# Mutations in an antibody Fv directed at the LubX U-box domain

The target was the U-box domain of the E3 ubiquitin-protein ligase LubX from *Legionella pneumophila*.

Target sequence: TTPTMLTCPIDSGFLKDPVITPEGFVYNKSSILKWLETKKEDPQSRKPLTAKDLQPFPELLIIVNRFVETQTNY

Starting Fv, numbered sequentially along each chain: VH: QITLKESGPTLVKPTQTLTLTCTFSGFSLSASHVADSWIRQPPGKALEWLALIYVNGTVRNNPSLKSRLTVTKDTSKNQVVLTMTNMDPVDTATYYCARNHDFYYFDYWGQGTLVTVSS VL: DIQMTQSPSSLSTSVGDRVTITCRASQGIKNYLAWYQQKPGKAPKLLIYEASNLQSGVASRFSGSGSGTDFTFTISSLQPEDVATYFCQQDHNKPFTFGQGTKLEIK

Co-folded model of the target and the binder:
């Protein structure tokens, strides 16, 4: 099964462009930015959140890519 | 039409583990922007939110019950499963599953199942 | 945890009357409040979300208002089919919490 830490809670897809919030939540950049267009808050905590608060988390992408490679080779 | 249905035992002895399954029809558990919750209502008392599971399987539990709850989902079966350990007579309640709209309020509910915890 | 205090606990009134139920949060929850109807032996049904938005398919006689800590649910003209218990619920913070409910009966 796919580890939840490698997927986005908004869209369930693999974290192809992970960003992390000040609270430590991780999302796909496109999904959280779409959410923030209408809701200026974190989807999980409802605390204030804006696009500028998001930080890239490329280290996680390395892990995601490795996992995806092992799944597609079978 | 979206429907939810709880299934599992209706009588459990103290210390036993309760396992309840919620089966969804009319929508996919992999749909974006929704989550699924378990809620209970002891007889004559207020509803109590137990846990939420996001589309990707991330779980958030009510802190008062954190160590006792496990929630999993199987999107291929459109099912969410609640496991609650060390049941006690105070856990006697009607247990509901519900869908969270945009991760928040509950737009669809199951009919509920009464679980009695008794010797 | 945010406590939701709902009043009255029960209410008996006549068909055609205006019904008002209140809900108070122990701290500010903006407009993140929902109202549900539950008939005996039936599943809860969402009526109002985000304090004042009517859920699709819900009769227009139901309405909600308020923000912050004080919220009001109104049935403009009570119908026989509205006999039920009504609950408020905040979704501002986890854990999500509910009012104790208001049991509505017809005289």
């Amino acid at each position: 099964t796919t580890p939840t830490m490698l997927t986005c809670p908004i869209d369930s897809g693999f974290l192809k462009d992970p960003v992390i919030t000040p609270e430590g939540f991780v999302y796909n950049k496109s999904s959280i930015l779409k959410w923030l267009e209408t809701k200026k808050e974190d989807p999980q905590s409802r605390k204030p959140l804006t696009a500028k608060d998001l930080q890239p988390f490329p280290e996680l992408l390395i892990i995601v890519n490795r996992f995806v490679e092992t799944q597609t080779n079978y | 039409q979206i429907t939810l249905k709880e299934s599992g035992p209706t009588l459990v002895k103290p210390t036993q583990t309760l396992t309840l399954t919620c089966t969804f029809s009319g929508f996919s558990l992999s749909a974006s922007h929704v989550a699924d919750s378990w809620i209970r209502q002891p007889p004559g008392k207020a509803l109590e939110w137990l846990a939420l599971i996001y589309v990707n399987g991330t779980v958030r539990n009510n802190p008062s019950l954190k160590s006792r709850l496990t929630v999993t989902k199987d999107t291929s079966k459109n099912q969410v499963v609640l496991t609650m350990t060390n049941m006690d007579p105070v856990d006697t309640a009607t247990y509901y599953c519900a869908r969270n709209h945009d991760f928040y309020y509950f737009d669809y509910w199951g009919q509920g199942t009464l679980v009695t915890v008794s010797s | 945890d945010i406590q939701m205090t709902q009043s009255p606990s029960s209410l008996s009134t006549s068909v055609g009357d205006r019904v008002t139920i209140t809900c108070r949060a122990s701290q500010g929850i903006k407009n993140y409040l929902a109202w549900y109807q539950q008939k005996p032996g039936k599943a809860p049904k969402l009526l109002i979300y985000e304090a004042s938005n009517l859920q699709s398919g819900v009769a227009s006689r139901f309405s909600g208002s308020g923000s912050g800590t004080d919220f009001t649910f109104t049935i403009s003209s009570l119908q026989p089919e509205d006999v039920a218990t009504y609950f408020c619920q905040q979704d501002h913070n986890k854990p999500f919490t509910f009012g104790q409910g208001t049991k509505l009966e017809i005289k």

All structures and changes in binding were computed from modelled interfaces rather than measured.

## Step 1. Heavy-chain R60H

In the starting design, heavy-chain R60 of CDR-H2 formed a hydrogen bond with target Q44. Mutation to histidine was predicted to strengthen binding slightly and was carried forward. H60 kept the bond and also lay against Q44, while heavy-chain Y104 gained a hydrogen bond to target E41. A compact ring may fit beside the glutamine better than a long, flexible arginine.

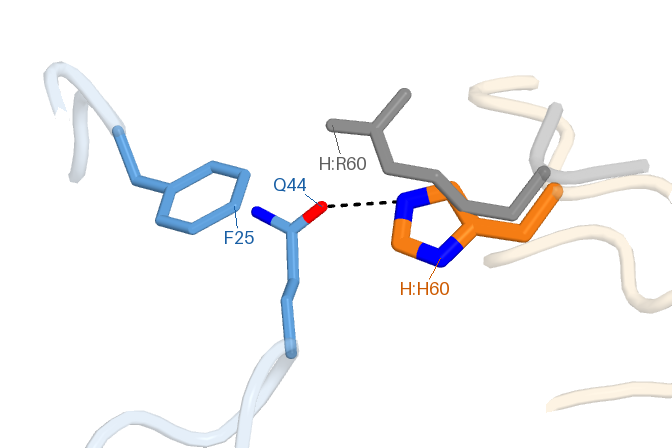
Heavy-chain R60H, with the old side chain in gray, the new one in orange and target F25 and Q44 in blue. In every panel, a dashed line is a polar contact in that particular model; only those that persist from model to model count as bonds in the text.

## Step 2. Heavy-chain G57Y

Heavy-chain G57, a CDR-H2 residue that only grazed target T4, was changed to tyrosine. The variant underperformed the best design so far in silico and was dropped. Tyrosine engaged T4 no more than glycine had. Light-chain Y32 gained contact with target E41, but hydrogen bonds from heavy-chain N56 to the target T4 backbone and from heavy-chain Y104 to E41 disappeared. Glycine may permit a loop shape that positions its neighbor N56.

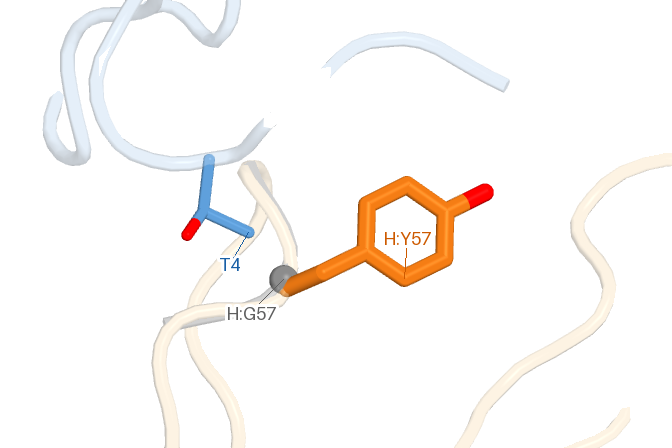
Heavy-chain G57Y beside target T4.

## Step 3. Heavy-chain N56W

Tryptophan replaced heavy-chain N56 in CDR-H2. The asparagine had hydrogen-bonded to the backbone of target T4 and T7 and to the T7 side chain, while resting against target C8, P9 and S12. The mutation was predicted to weaken binding greatly, and N56 was retained. The variant could not be placed reliably on the target, so its contacts were unknown. A bulky indole probably could not reproduce the close hydrogen bonding of a small amide.

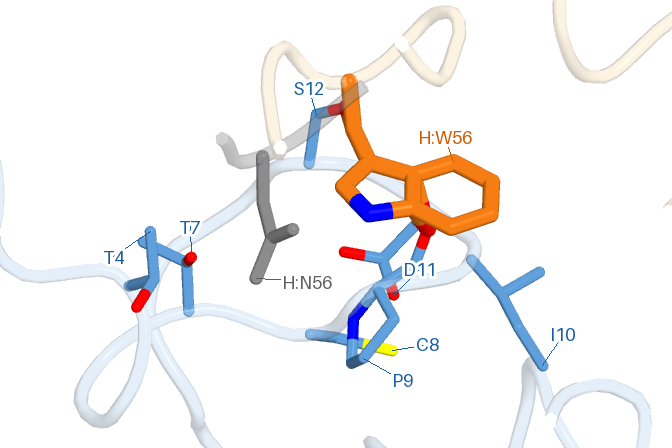
Heavy-chain N56W with target T4 and the stretch from T7 to S12.

## Step 4. Light-chain H92K

Light-chain H92 in CDR-L3, in marginal contact with target S45 and R46, was mutated to lysine. Predicted binding was essentially unchanged, and the mutation was not kept. K92 remained just as peripheral. Elsewhere, heavy-chain N56 gained a hydrogen bond through its backbone to target T4, and heavy-chain Y104 lost its packing against target P43. Lysine apparently engaged the target too little to matter.

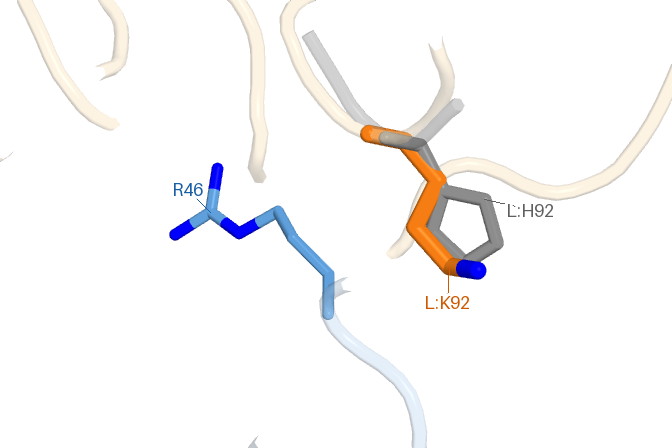
Light-chain H92K near target R46.

## Step 5. Heavy-chain H33F

Heavy-chain H33 in CDR-H1, which lay against target I10 and W35, became phenylalanine. This variant outperformed the best design so far in silico, and H33F was carried forward with R60H. F33 preserved those contacts, reached target K34 and made a main-chain hydrogen bond with the I10 backbone, as H33 had in the starting model. Neighboring heavy-chain S32 gained contact with target D11. The nonpolar ring probably suited the hydrophobic surface of I10 and W35 better than a polar imidazole did.

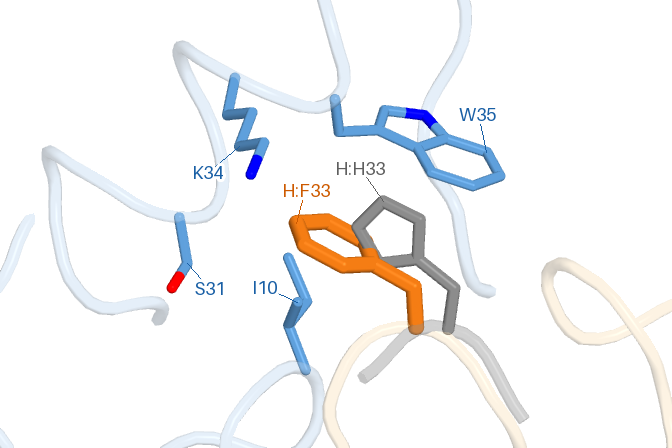
Heavy-chain H33F among target I10, S31, K34 and W35.

## Step 6. Heavy-chain D102M

In CDR-H3, heavy-chain D102 rested against target W35 and formed a salt bridge with target K39. Methionine here performed about as well in silico and was not adopted. M102 maintained the W35 contact but lost the salt bridge, and light-chain E50 paired with K39 instead. Heavy-chain V55 lost contact with target I10, and heavy-chain N56 lost its bond to the target T4 backbone. With W35 still covered and K39 partnered, the charge at position 102 seemed dispensable.

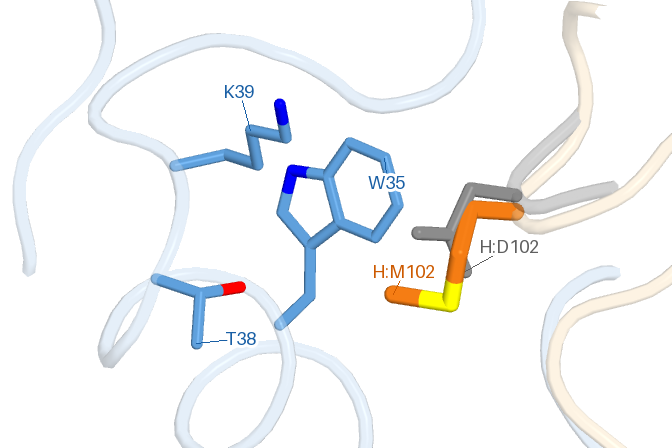
Heavy-chain D102M with target W35, T38 and K39.

## Step 7. Heavy-chain S30T

Threonine was substituted for heavy-chain S30, a CDR-H1 residue that brushed target D11 and S12. The mutation made no appreciable difference to predicted binding, so serine stayed. T30 sat more closely against S12, but the extra methyl group presumably buried too little surface to register.

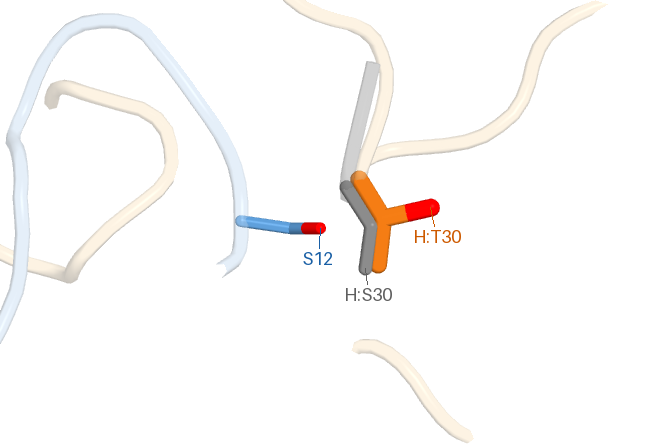
Heavy-chain S30T next to target S12.

## Step 8. Heavy-chain D102N

Heavy-chain D102, with its contact to target W35 and salt bridge to target K39, was changed to its neutral amide counterpart. The variant was level with the best design so far in silico and was not kept. N102 stayed against W35, and light-chain E50 again took over K39. Heavy-chain F33 reached target S31 and light-chain Y32 bonded to target R46, whereas heavy-chain V55, N56 and H60 lost interactions with target I10, T4 and Q44, respectively. The result again suggested that contact with W35 mattered more than charge.

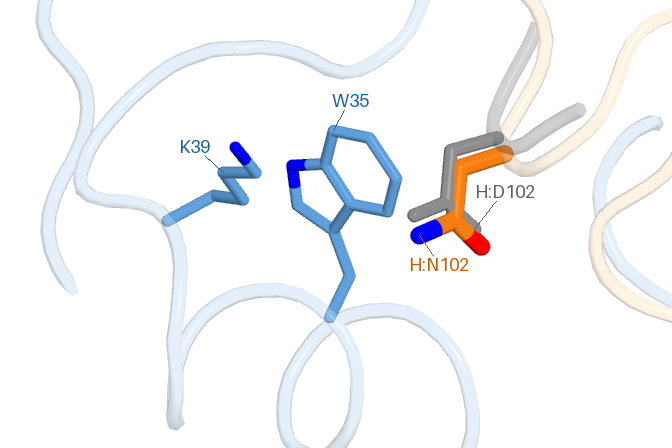
Heavy-chain D102N alongside target W35 and K39.

## Step 9. Heavy-chain V55A and T58E

The heavy-chain mutations V55A and T58E were made together in CDR-H2. V55 had lain across target P9, I10, D11 and S12, whereas T58 had only skimmed target T4 and Q44. The pair was predicted to weaken binding slightly and was discarded. A55 retained contact with S12 alone, and E58 stayed at the fringe of target T4, P9 and Q44. Loss of valine's nonpolar bulk was a plausible cause, although neither mutation was tested alone.

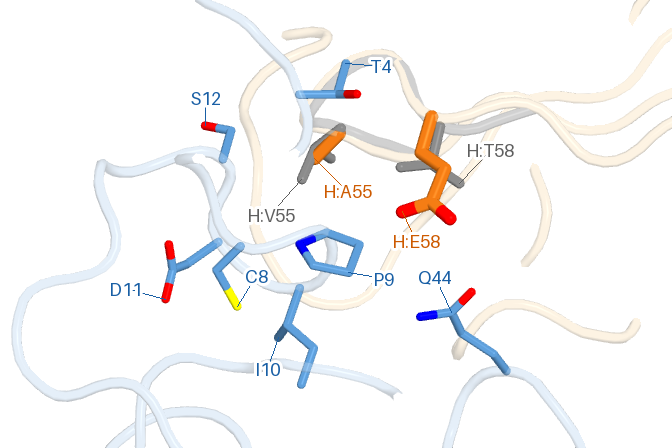
Heavy-chain V55A and T58E with target T4, C8 through S12, and Q44.

## Step 10. Heavy-chain S30R

Heavy-chain S30, at the margin of target D11 and S12, was mutated to arginine. Computed binding remained about the same, and the best design so far stood. R30 made only the same glancing contacts and formed no salt bridge with D11. Its long side chain may have stayed mostly in solvent despite the nearby opposite charge.

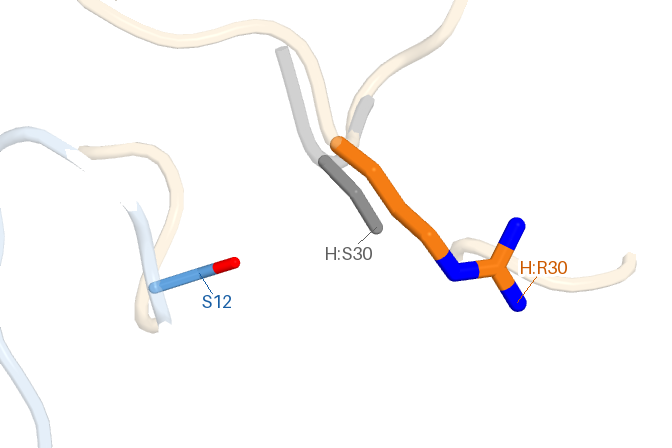
Heavy-chain S30R near target S12.

## Step 11. Heavy-chain N56I

Isoleucine took the place of heavy-chain N56, the hydrogen-bonding partner of target T4 and T7 that also touched target C8, P9 and S12. The variant underperformed by a wide margin in silico and was rejected. I56 leaned on T7 and S12 but made no hydrogen bonds. Heavy-chain S32 lost target D11, heavy-chain V55 lost target I10, and the main-chain bond between heavy-chain F33 and I10 disappeared. New interactions of heavy-chain Y54, V55 and Y104 with target P43, P9 and E41, respectively, evidently did not compensate. Because isoleucine is much nearer to asparagine in size than tryptophan is, the missing amide seemed a likelier cause than bulk alone.

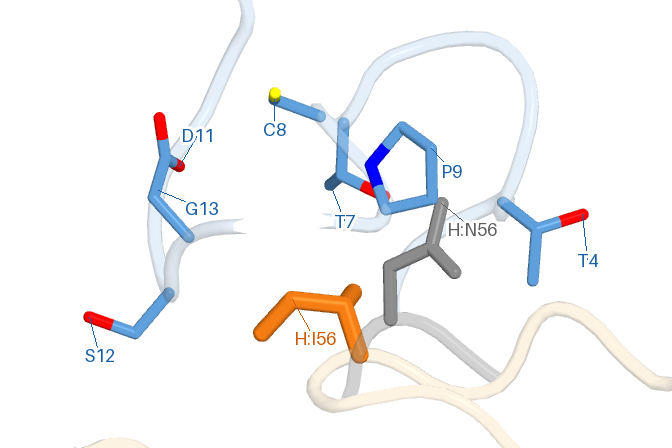
Heavy-chain N56I with target T4, T7, C8, P9, D11, S12 and G13.

## Step 12. Heavy-chain D102I

Heavy-chain D102, which touched target W35 and paired with target K39, was replaced by isoleucine. This was predicted to weaken binding sharply, and aspartate was retained. I102 had only faint contact with either residue. Light-chain E50 again paired with K39 and light-chain Y32 gained contact with target E41, but heavy-chain S32 lost target D11, and heavy-chain F33 and N56 lost their bonds to the target backbone at I10 and T4. Unlike aspartate, asparagine and methionine, isoleucine branches at the β-carbon, which may have kept it from settling against W35 and shifted the neighboring loops.

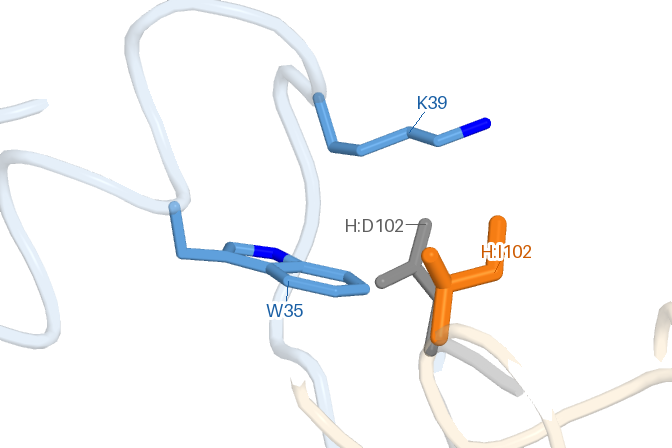
Heavy-chain D102I beside target W35 and K39.

## Step 13. Heavy-chain A31E and light-chain H92Y

This step combined heavy-chain A31E in CDR-H1 with light-chain H92Y in CDR-L3. A31 had lightly touched target I10, and H92 had grazed target R46. The double mutant slightly outperformed the best design so far in silico, and both mutations were carried forward. The new side chains remained as peripheral as the old ones, but heavy-chain F33 gained contact with target S31 and light-chain E50 formed a salt bridge with target K39. The benefit may have been indirect and could not be assigned to either mutation.

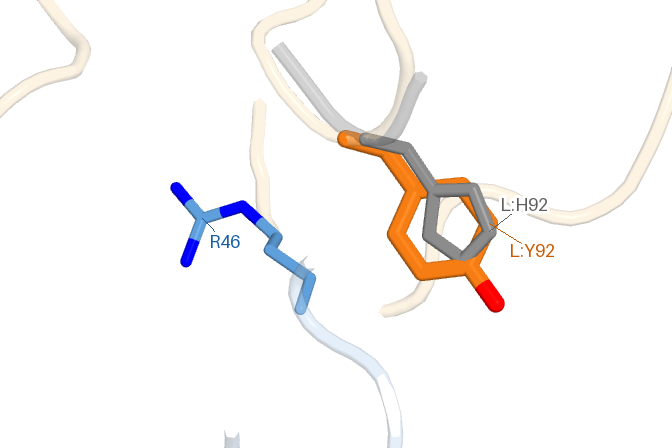
Light-chain H92Y with target R46.

## Step 14. Light-chain Y92E

The newly introduced light-chain Y92, in slight contact with target R46, was changed to glutamate. The mutation was predicted to weaken binding, so tyrosine was kept. E92 merely brushed target S45 and R46, without forming a salt bridge. Heavy-chain F33 lost target S31 and heavy-chain V55 lost target I10 and S12, although heavy-chain S30, N56 and Y104 gained interactions with target S12, T7 and D42, respectively. Light-chain D91 already paired with R46, and an adjacent carboxylate may have added mainly repulsion.

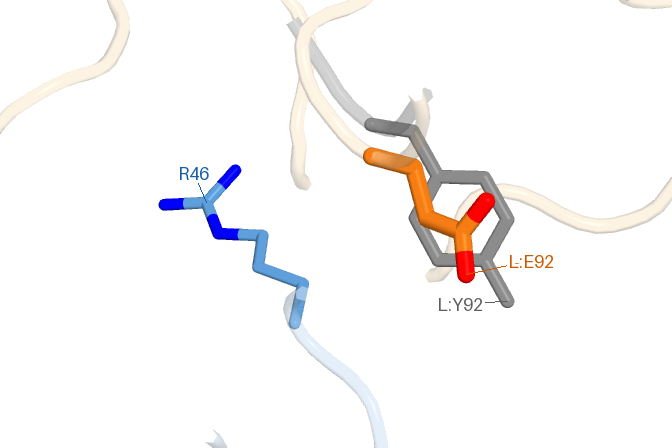
Light-chain Y92E next to target R46.

## Step 15. Heavy-chain N56Y

Heavy-chain N56, bonded to target T4 and T7 and nestled against target C8, P9 and S12, was mutated to tyrosine. The variant greatly underperformed the best design so far in silico and was dropped. Modelling gave no dependable arrangement of the complex. Together with the tryptophan and isoleucine results, this suggested that the site required the short reach and hydrogen bonding of asparagine, which a hydroxyl on a large ring could not supply.

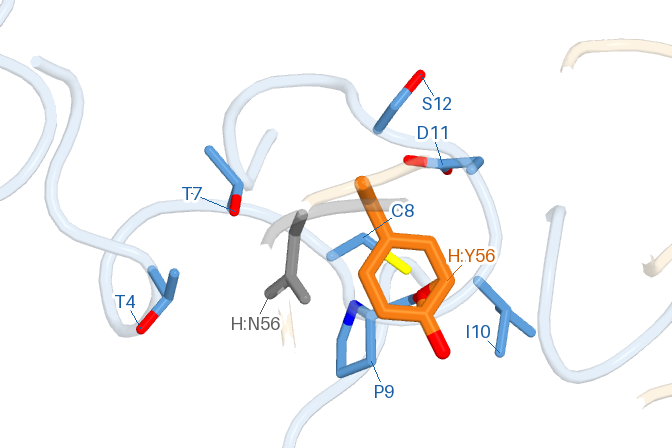
Heavy-chain N56Y with target T4 and T7 through S12.

## Step 16. Heavy-chain S30T and D36E

Heavy-chain S30T was paired with heavy-chain D36E, both in CDR-H1. S30 had skimmed target D11 and S12, while D36 had no consistent contact with the target. Predicted binding was about the same, and neither mutation was adopted. T30 touched S12 only lightly, and E36 likewise found no lasting target partner. Heavy-chain V55 gained a main-chain hydrogen bond with target P9, whereas heavy-chain Y104 lost target W35 and light-chain E50 lost its salt bridge to target K39. These shifts may have roughly cancelled.

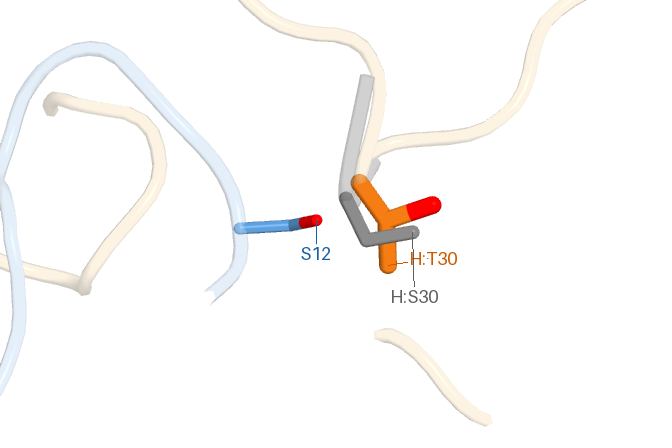
Heavy-chain S30T beside target S12.

## Final design

The overall best design came from step 13 and carried heavy-chain A31E, H33F and R60H with light-chain H92Y. It far outperformed the starting Fv in silico, and its interface was modelled with confidence.

Final sequence: VH: QITLKESGPTLVKPTQTLTLTCTFSGFSLSESFVADSWIRQPPGKALEWLALIYVNGTVHNNPSLKSRLTVTKDTSKNQVVLTMTNMDPVDTATYYCARNHDFYYFDYWGQGTLVTVSS VL: DIQMTQSPSSLSTSVGDRVTITCRASQGIKNYLAWYQQKPGKAPKLLIYEASNLQSGVASRFSGSGSGTDFTFTISSLQPEDVATYFCQQDYNKPFTFGQGTKLEIK

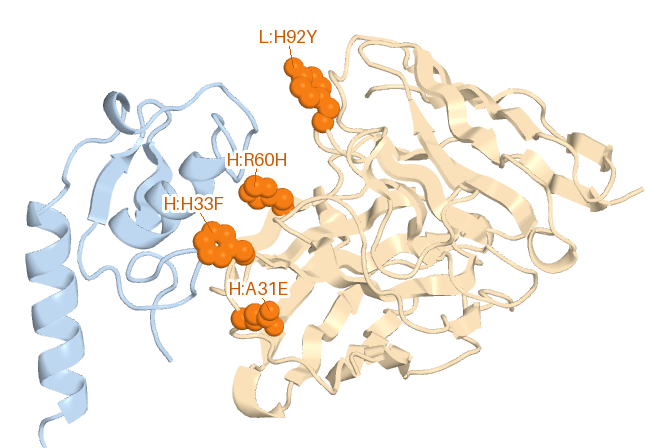
The final complex, with the target in pale blue, the Fv in pale orange and side chains that differ from the start as orange spheres.

## What the predictions favored for this target

At the target's N-terminal loop, the predictions favored asparagine at heavy-chain 56, hydrogen-bonded to target T4 and T7. It was flanked by glycine at 57 and, on weaker evidence, valine at 55. The hydrophobic surface of target I10, W35 and P43 was covered by aromatic rings: heavy-chain F33, which gave the clearest predicted gain, and the unmutated heavy-chain F103 and Y104. Heavy-chain 102 appeared to need a side chain able to rest against target W35, with aspartate, asparagine and methionine serving about equally.

Polar partners lined the target loop from E41 to R46. Histidine was slightly preferred to arginine at heavy-chain 60, beside target Q44, which heavy-chain Y54 also touched. Light-chain Y32, K94 and D91 bonded to target E41, Q44 and R46, respectively, and light-chain E50 paired with nearby target K39, although none of these light-chain residues was varied.

The predictions disfavored aromatic or branched nonpolar residues at heavy-chain 56, tyrosine at heavy-chain 57, isoleucine at heavy-chain 102 and glutamate at light-chain 92. Placing an opposite charge near a charged target residue at the rim of the interface was not by itself predicted to strengthen binding.